# Design review: a minibinder against a DUF2188 domain-containing protein

The target is a DUF2188 domain-containing protein from an unclassified alphaproteobacterium, and the binder is an 87-residue minibinder.

Target sequence: MEFEVCRRGRDARWVVRIGASVYGAYLDKEQALLDAVDAARDALQSGRDAQVWIRERASSARIF

Starting binder sequence: DELEELLRKAEEIYERLLALFKKKGVSSYAYNSAYAALRAVRRVVNKNSGLSEEEKIARIYEIMDFYKDELGRILPEVVDIMDEVFQ

Backbone model:
Amino acid sequence: MEFEVCRRGRDARWVVRIGASVYGAYLDKEQALLDAVDAARDALQSGRDAQVWIRERASSARIF
Amino acid sequence: DELEELLRKAEEIYERLLALFKKKGVSSYAYNSAYAALRAVRRVVNKNSGLSEEEKIARIYEIMDFYKDELGRILPEVVDIMDEVFQ
């Protein structure tokens, strides 16, 4: 499972995505990152592979 | 104290939103966002952040107002639940 933290449109809203699906919306970047990591940790504990990426502008970086 | 009361209210809202969502049939986005609201409030209450109690209270209202707007667009009944609990 690959969780992607990114901004949604011009409204400066942060989202977490799993593929094409939006997992959730967040007031700020910190809330989105914390929730994405918590969701990834839950997936790992259930025996699934999980990663967290952050997308800013045109670049992506793995952070978990 | 007031932070613990706000946390209890956020927990009540979460439980009532789960019941509403089960009744109405919503996407996982709504479920995940409702839980995100509760987790965000928990982080404010429990985190040793250097914020004053007054700043933490203001932050919790900001969080809940954001999610009232987000989830209220999906189901208007969310607004009623949150207004009733937070008064």
């Amino acid at each position: 499972m690959e969780f992607e933290v990114c901004r949604r449109g011009r409204d400066a809203r942060w989202v977490v995505r799993i593929g094409a699906s939006v997992y959730g919306a967040y007031l700020d970047k910190e809330q989105a990152l914390l929730d994405a990591v918590d969701a990834a940790r839950d997936a790992l504990q259930s025996g699934r592979d999980a990663q967290v990426w952050i997308r800013e502008r045109a670049s992506s970086a793995r952070i978990f | 104290d007031e932070l613990e009361e706000l946390l209890r209210k956020a927990e009540e809202i979460y439980e009532r939103l789960l019941a509403l969502f089960k009744k109405k049939g919503v996407s996982s986005y709504a479920y995940n966002s409702a839980y995100a609201a509760l987790r965000a409030v928990r982080r404010v209450v429990n985190k040793n952040s250097g914020l004053s109690e007054e700043e933490k209270i203001a932050r919790i209202y900001e969080i809940m107002d954001f999610y009232k707007d987000e989830l209220g667009r999906i189901l208007p009944e969310v607004v009623d639940i949150m207004d009733e609990v937070f008064q």

Every structure and every binding outcome below was computed; nothing was measured in the laboratory.

## 1. R59K

If we introduced R59K into the starting design, what we would see is tighter predicted binding, by a plain margin. The substitution was kept and became part of the baseline. Position 59 sits on the binder's helix 3, where R59 formed a salt bridge with the target's D28. K59 formed the same salt bridge. Both side chains are long and positively charged, so the swap suits an acidic partner, but the contacts do not show why lysine came out ahead.

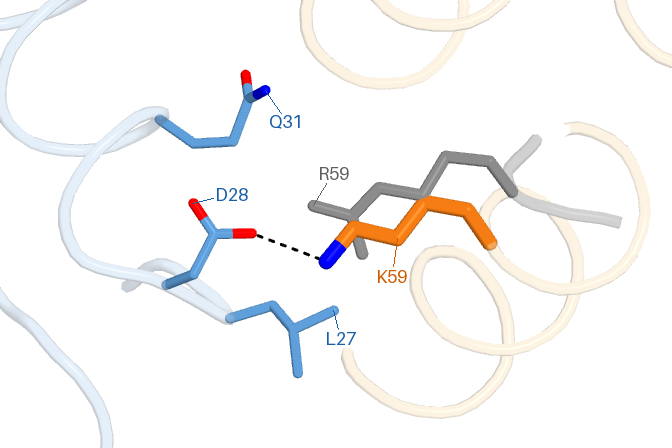
R59K on the binder, with the old side chain in gray, the new one in orange and target residues L27, D28 and Q31 in blue. These views use one predicted model apiece and draw its polar contacts as dashes; the text follows the consensus of the predictions, so the two can differ.

## 2. R39Y + R43N + D69E

Once R39Y, R43N and D69E were introduced together, the modelled interaction with the target weakened greatly, and the baseline stood. On the binder's helix 2, R39 had formed a salt bridge with the target's D35, while R43 bridged D35 and D38, hydrogen-bonded to Q31 and packed against L34. On helix 3, D69 paired with the target's R13. The variant gave no reliable bound structure, so its new contacts cannot be read. A likely factor is that Y39 and N43 carry no positive charge to offer the target's aspartates, though the three changes were not separated.

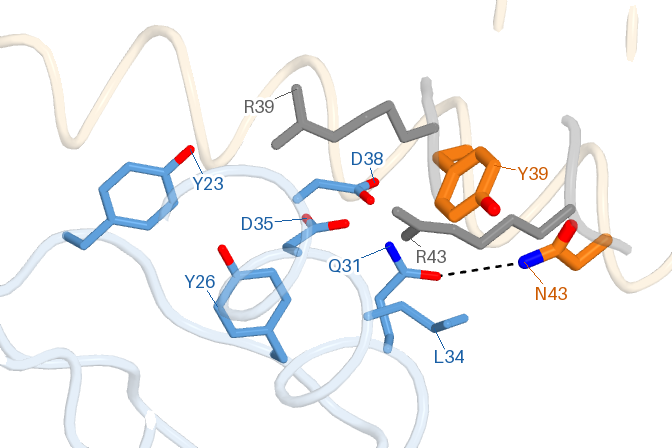
R39Y and R43N on the binder, near target residues Y23, Y26, Q31, L34, D35 and D38.

## 3. E62R + F66Y + R73K

As a variant of the baseline, E62R + F66Y + R73K was predicted to be a weaker binder of the target, and it was not kept. All three positions are on the binder's helix 3. E62 had packed on the target's L27, and R62 made only slight contact there. F66 had packed on R13, A25, Y26 and L27; Y66 kept Y26 and L27 and gained a hydrogen bond to the backbone of Y26, but lost the other two. Residue 73 stayed a positive charge near the target's R13. Elsewhere, the binder's D69 lost its salt bridge with R13, and E70 lost both its salt bridge with R8 and its packing on A25. Losing two opposite-charge pairings probably outweighed the one new hydrogen bond.

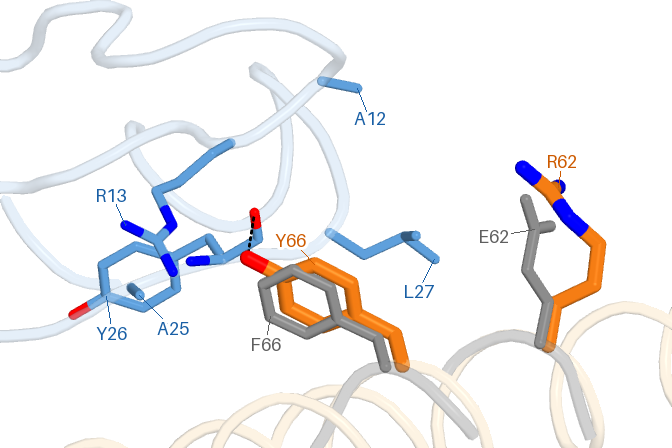
F66Y and E62R on the binder, near target residues A12, R13, A25, Y26 and L27.

## 4. E62I + D69E + E70D

Entry for E62I + D69E + E70D: relative to the baseline, predicted binding deteriorated, and the design was set aside. I62 still packed on the target's L27, as E62 had. The neighboring acids fared differently. D69 had formed a salt bridge with the target's R13, and E69 held no steady contact. E70 had bridged R8 and R13 and packed on A25, whereas D70 kept only the bridge to R13. Aspartate is shorter than glutamate, which may explain what position 70 lost, even though the negative charge remained.

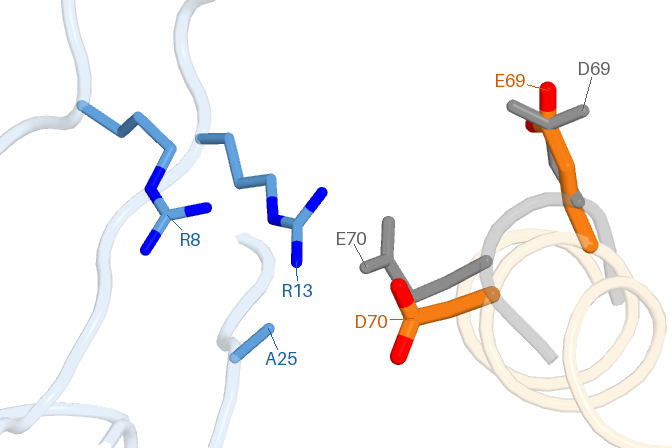
E70D and D69E on the binder, near target residues R8, R13 and A25.

## 5. V26A + Y35G + F86M

What V26A + Y35G + F86M did to predicted binding, relative to the baseline, was improve it by a large margin. All three substitutions were carried forward. None of these positions, in a loop, helix 2 and helix 4 of the binder, touched the target before or after. The changes appeared at their neighbors: the binder's S33 gained a hydrogen bond to the backbone of the target's A25, and R39 gained a hydrogen bond to Y23 and packing on D35. E70 lost its salt bridge with R8. The effect may have come indirectly, through the binder's own shape, but the contacts cannot say which substitution mattered.

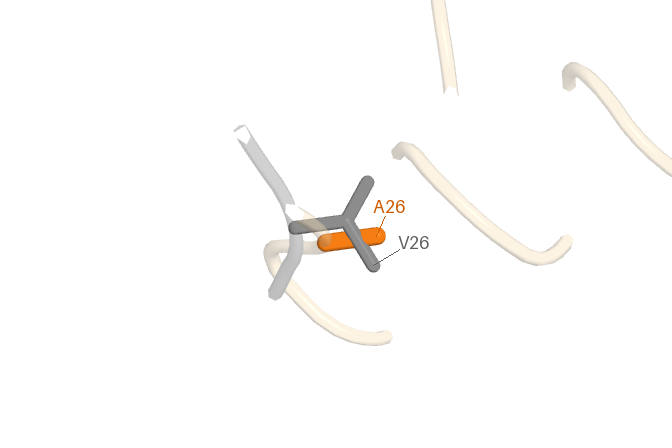
V26A on the binder, where no target residue lies close enough to be drawn.

## 6. Y29A

Y29A vs. the baseline: much weaker, according to the predictions, so Y29 stayed. This tyrosine on the binder's helix 2 had packed on the target's V22, G24 and A25, along a strand. A29 made no steady contact with the target. Nearby, the binder's R39 lost its hydrogen bond to Y23, A40 its packing on Q31, and R43 its hydrogen bond to Q31. Because this was a single substitution, the loss can be assigned to it. The likely reason is that alanine is too small to replace the broad aromatic surface.

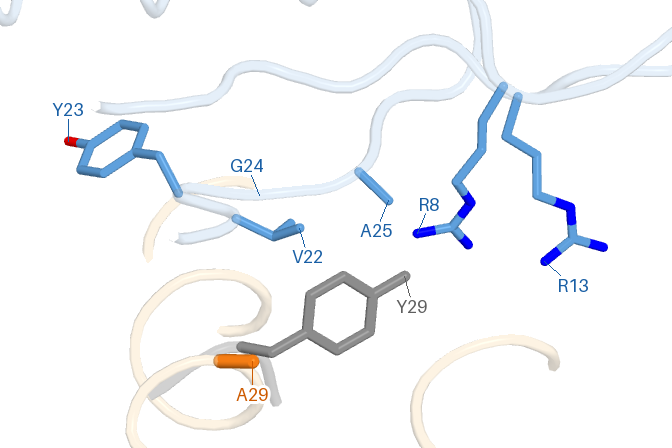
Y29A on the binder, near target residues R8, R13, V22, Y23, G24 and A25.

## 7. R39Y + E62A + Y67N

If we introduced R39Y, E62A and Y67N, what we would see is far looser predicted binding, and the baseline was unchanged. R39 had hydrogen-bonded to the target's Y23 and had both packed on and bridged D35. On helix 3, E62 had packed on L27, while Y67 had packed on A25 and hydrogen-bonded to its backbone. No dependable bound structure emerged to show what replaced these contacts. All three substitutions removed side-chain bulk or charge that had been in use, and their shares of the loss cannot be separated.

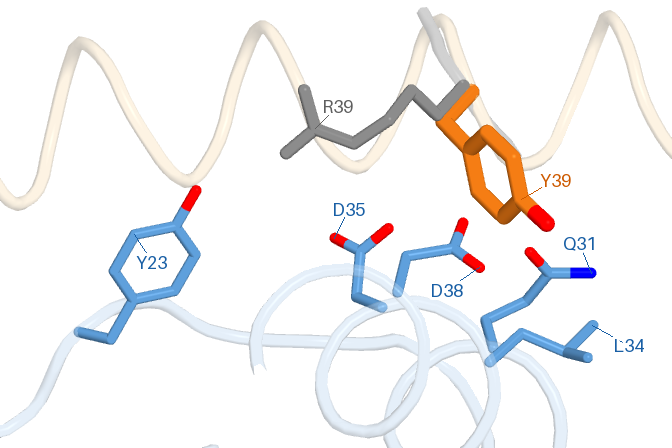
R39Y laid onto the earlier design's pose, near target residues Y23, Q31, L34, D35 and D38.

## 8. S52T + R73A + Q87N

Once S52T, R73A and Q87N were introduced, the modelled interaction weakened, and none of them was kept. Positions 52 and 87 are in binder loops and did not touch the target in either version. R73, on helix 3, had placed a positive charge near the target's R13, and A73 removed it. Relieving that repulsion might be expected to help, and E70 did regain a salt bridge with R8. However, R39 lost its hydrogen bond to Y23. The contacts do not clearly explain the result.

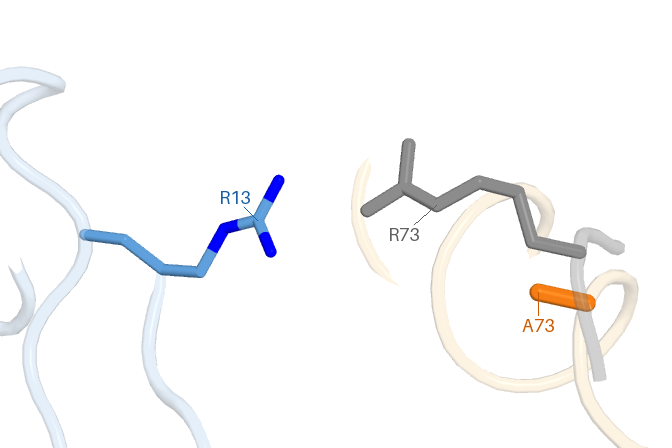
R73A on the binder, near target residue R13.

## 9. S33I + R39W + E62L

As a variant of the baseline, S33I + R39W + E62L was predicted to be a much weaker binder of the target, and it was dropped. S33 had hydrogen-bonded to the backbone of the target's A25, R39 had engaged Y23 and D35, and E62 had packed on L27. The variant's bound structure was too uncertain to show new contacts. One plausible reason is lost polarity: isoleucine's side chain cannot hydrogen-bond, and tryptophan has no charge to pair with D35.

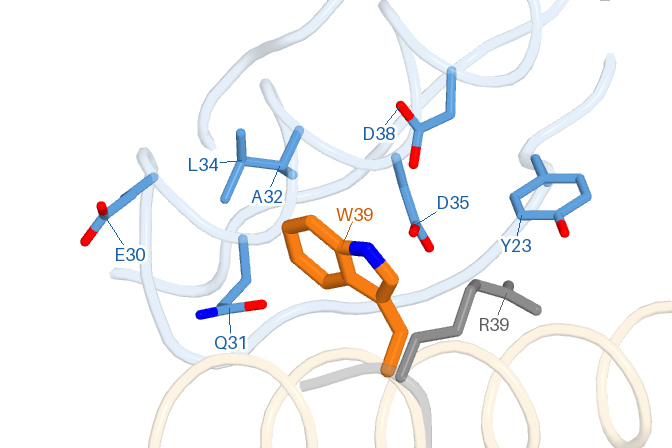
R39W laid onto the earlier design's pose, near target residues Y23, E30, Q31, A32, L34, D35 and D38.

## 10. S33N + N46L + L75I

Entry for S33N + N46L + L75I: relative to the baseline, predicted binding improved by a plain margin, and all three substitutions were carried forward. On the binder's helix 2, N33 kept the hydrogen bond that S33 had made to the backbone of the target's A25. Positions 46 and 75 touched nothing on the target before or after. Y29 shifted its packing, gaining Y23 and losing A25, and E70 regained its salt bridge with R8. That recovered charge pairing may have helped, but no single substitution can be credited.

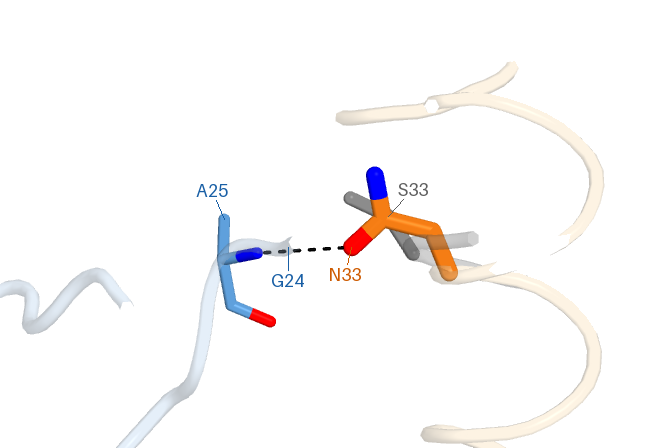
S33N on the binder, near target residues G24 and A25.

## 11. A36R + A40G + R73N

What A36R + A40G + R73N did to predicted binding, relative to the baseline, was reduce it severely, so the baseline held. A36 and A40, on the binder's helix 2, had packed on the target's Y26 and Q31, while R73 had no steady contact. The altered design gave no trustworthy bound structure. R36 puts a large charged side chain where a small nonpolar one had fitted against Y26, which is a probable source of trouble, though not an isolated one.

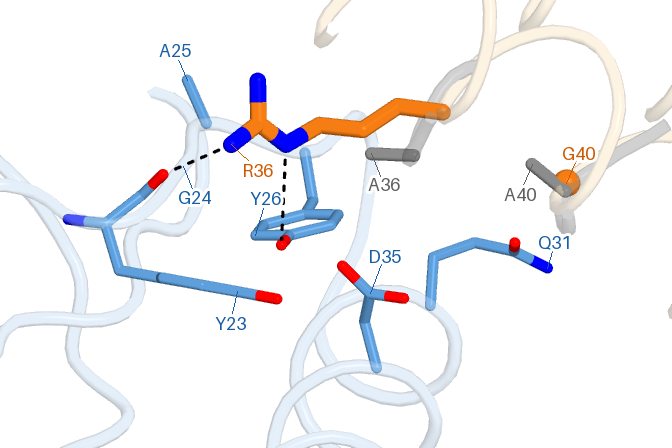
A36R and A40G on the binder, near target residues Y23, G24, A25, Y26, Q31 and D35.

## 12. R43M + F66V + R73Q

R43M + F66V + R73Q vs. the baseline: far weaker by prediction, and not adopted. R43 had bridged the target's D35 and D38, hydrogen-bonded to Q31 and packed on L34. F66 had packed on R13, A25, Y26 and L27. R73 again had no steady contact to lose. The new contacts could not be modelled with confidence. M43 can still offer nonpolar bulk but no charge for the two aspartates, which probably contributed, as may the loss of the aromatic ring at 66.

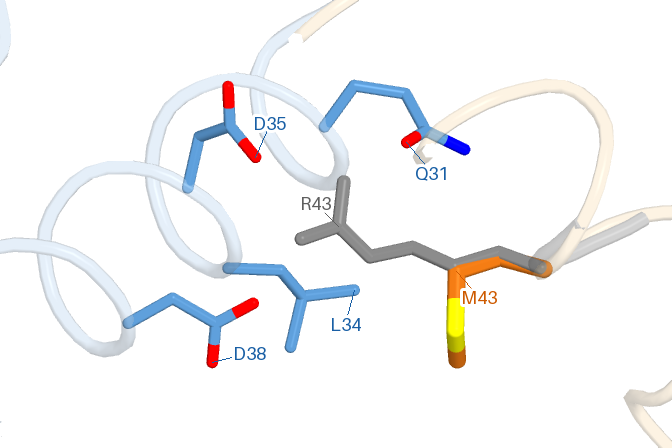
R43M laid onto the earlier design's pose, near target residues Q31, L34, D35 and D38.

## 13. E62L + Y67E + R73K

If we introduced E62L, Y67E and R73K, what we would see is much looser predicted binding, and the baseline was retained. Here the bound structure could be read. L62 scarcely met the target's L27, on which E62 had packed. Y67 had packed on A25 and hydrogen-bonded to its backbone, but E67 made only marginal contact. K73 brought a positive charge close to R13. Y29 also lost its packing on Y23, and E70 its packing on A25. Replacing an aromatic ring with a charged chain at 67 is a likely part of the loss.

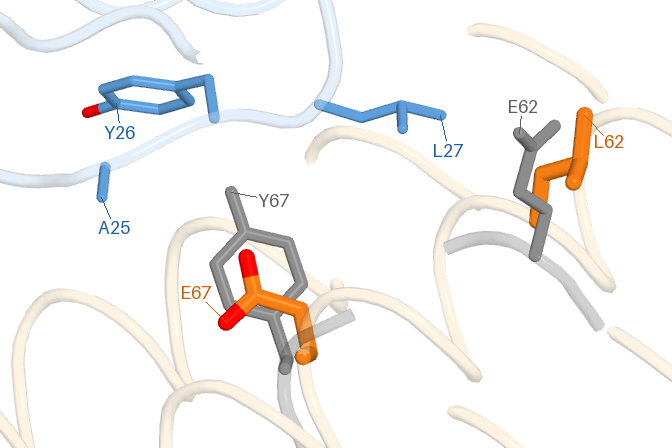
Y67E and E62L on the binder, near target residues A25, Y26 and L27.

## 14. N32D + A40M + R43H

Once N32D, A40M and R43H were introduced, the modelled interaction weakened greatly, and all three were left out. On the binder's helix 2, N32 had packed on the target's Y23 and hydrogen-bonded to its backbone, A40 had packed on Q31, and R43 had held D35 and D38. No clear bound structure resulted. Histidine is mostly uncharged at neutral pH, so H43 was probably a poorer partner for the aspartates, but the other two changes may have mattered as well.

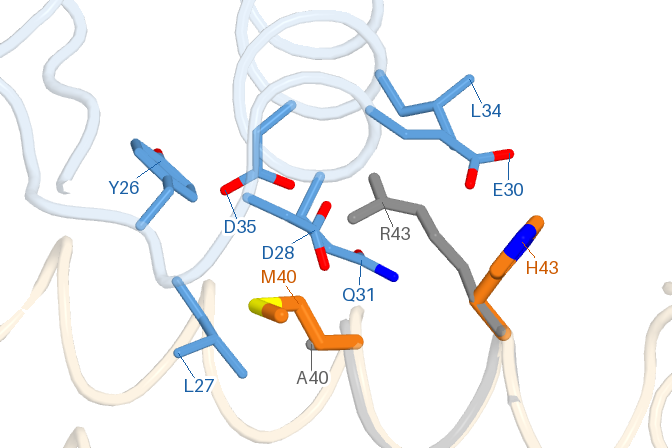
R43H and A40M laid onto the earlier design's pose, near target residues Y26, L27, D28, E30, Q31, L34 and D35.

## 15. A36G + R39L + A40R

As a variant of the baseline, A36G + R39L + A40R was predicted to be a far weaker binder of the target, and it was rejected. The two alanines had packed on the target's Y26 and Q31, and R39 had packed on and bridged D35. Once more, the variant's contacts could not be resolved. Moving the positive charge from 39 to 40 did not preserve predicted binding; L39 has no charge for D35, which likely contributed.

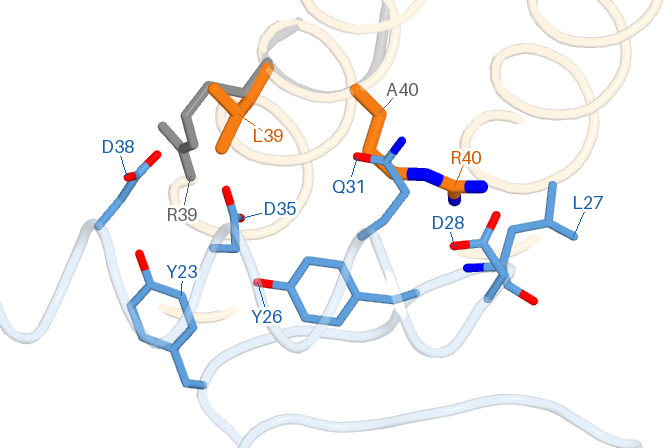
R39L and A40R laid onto the earlier design's pose, near target residues Y23, Y26, L27, D28, Q31, D35 and D38.

## 16. N33T

Entry for N33T: relative to the baseline, predicted binding deteriorated, and N33 stayed. T33 kept the hydrogen bond to the backbone of the target's A25, but the binder's Y29 lost its packing on Y23. This single substitution shows that keeping the hydrogen bond was not enough. The lost aromatic contact fits the weaker result, though the contacts do not show how residue 33 caused it.

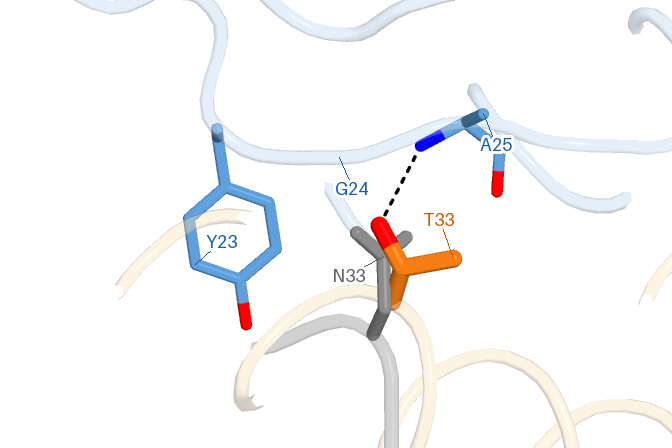
N33T on the binder, near target residues Y23, G24 and A25.

## What this target wants from a binder

The best design overall carries R59K, V26A, Y35G, F86M, S33N, N46L and L75I, and its predicted binding is far stronger than the starting design's.

Final binder sequence: DELEELLRKAEEIYERLLALFKKKGASSYAYNNAGAALRAVRRVVLKNSGLSEEEKIAKIYEIMDFYKDELGRIIPEVVDIMDEVMQ

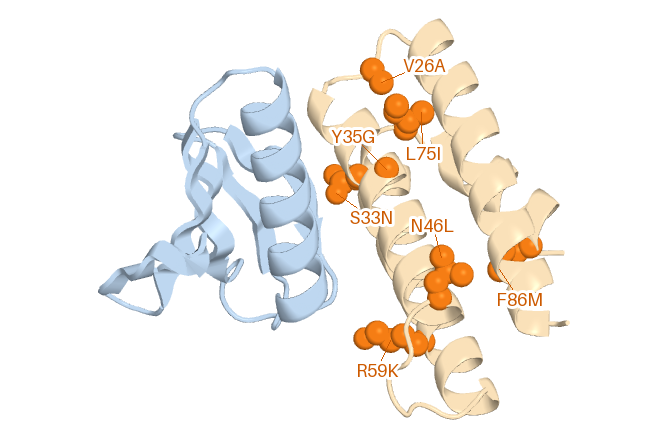
The whole final complex, with the target in pale blue, the binder in pale orange and the side chains that differ from the start as orange spheres.

The predictions favor a binder that lays helix 2 and helix 3 across the target's V22–Y26 strand, the adjoining loop and the helix containing Q31, L34, D35 and D38.

On helix 2, the clearest requirement is an aromatic residue at 29, since Y29A alone was very costly. Asparagine is favored at 33: N33T alone was worse, while S33N arrived with two other changes. Arginines at 39 and 43 match the acidic D35 and D38, and every design that replaced either one with an uncharged or mostly uncharged residue fell far behind, always alongside other substitutions. N32 and the small alanines at 36 and 40 also look worth keeping, with the same caution.

On helix 3, a positive charge at 59 suits D28, with lysine preferred over arginine. Aromatic residues at 66 and 67 cover A25 and its neighbors; phenylalanine is the safer choice at 66, although its replacements were never tested alone. Glutamate at 70 can reach R8, and shortening it came with weaker predicted binding. No replacement for E62 was found in an improved design, but none was isolated.

What to avoid is stripping charge from the side facing the aspartates, or shrinking Y29. Removing the positive charge at 73 was no reliable remedy, despite R13 nearby. Finally, positions away from the interface deserve attention: the largest single gain came from three substitutions that never touched the target, for reasons the contacts leave open.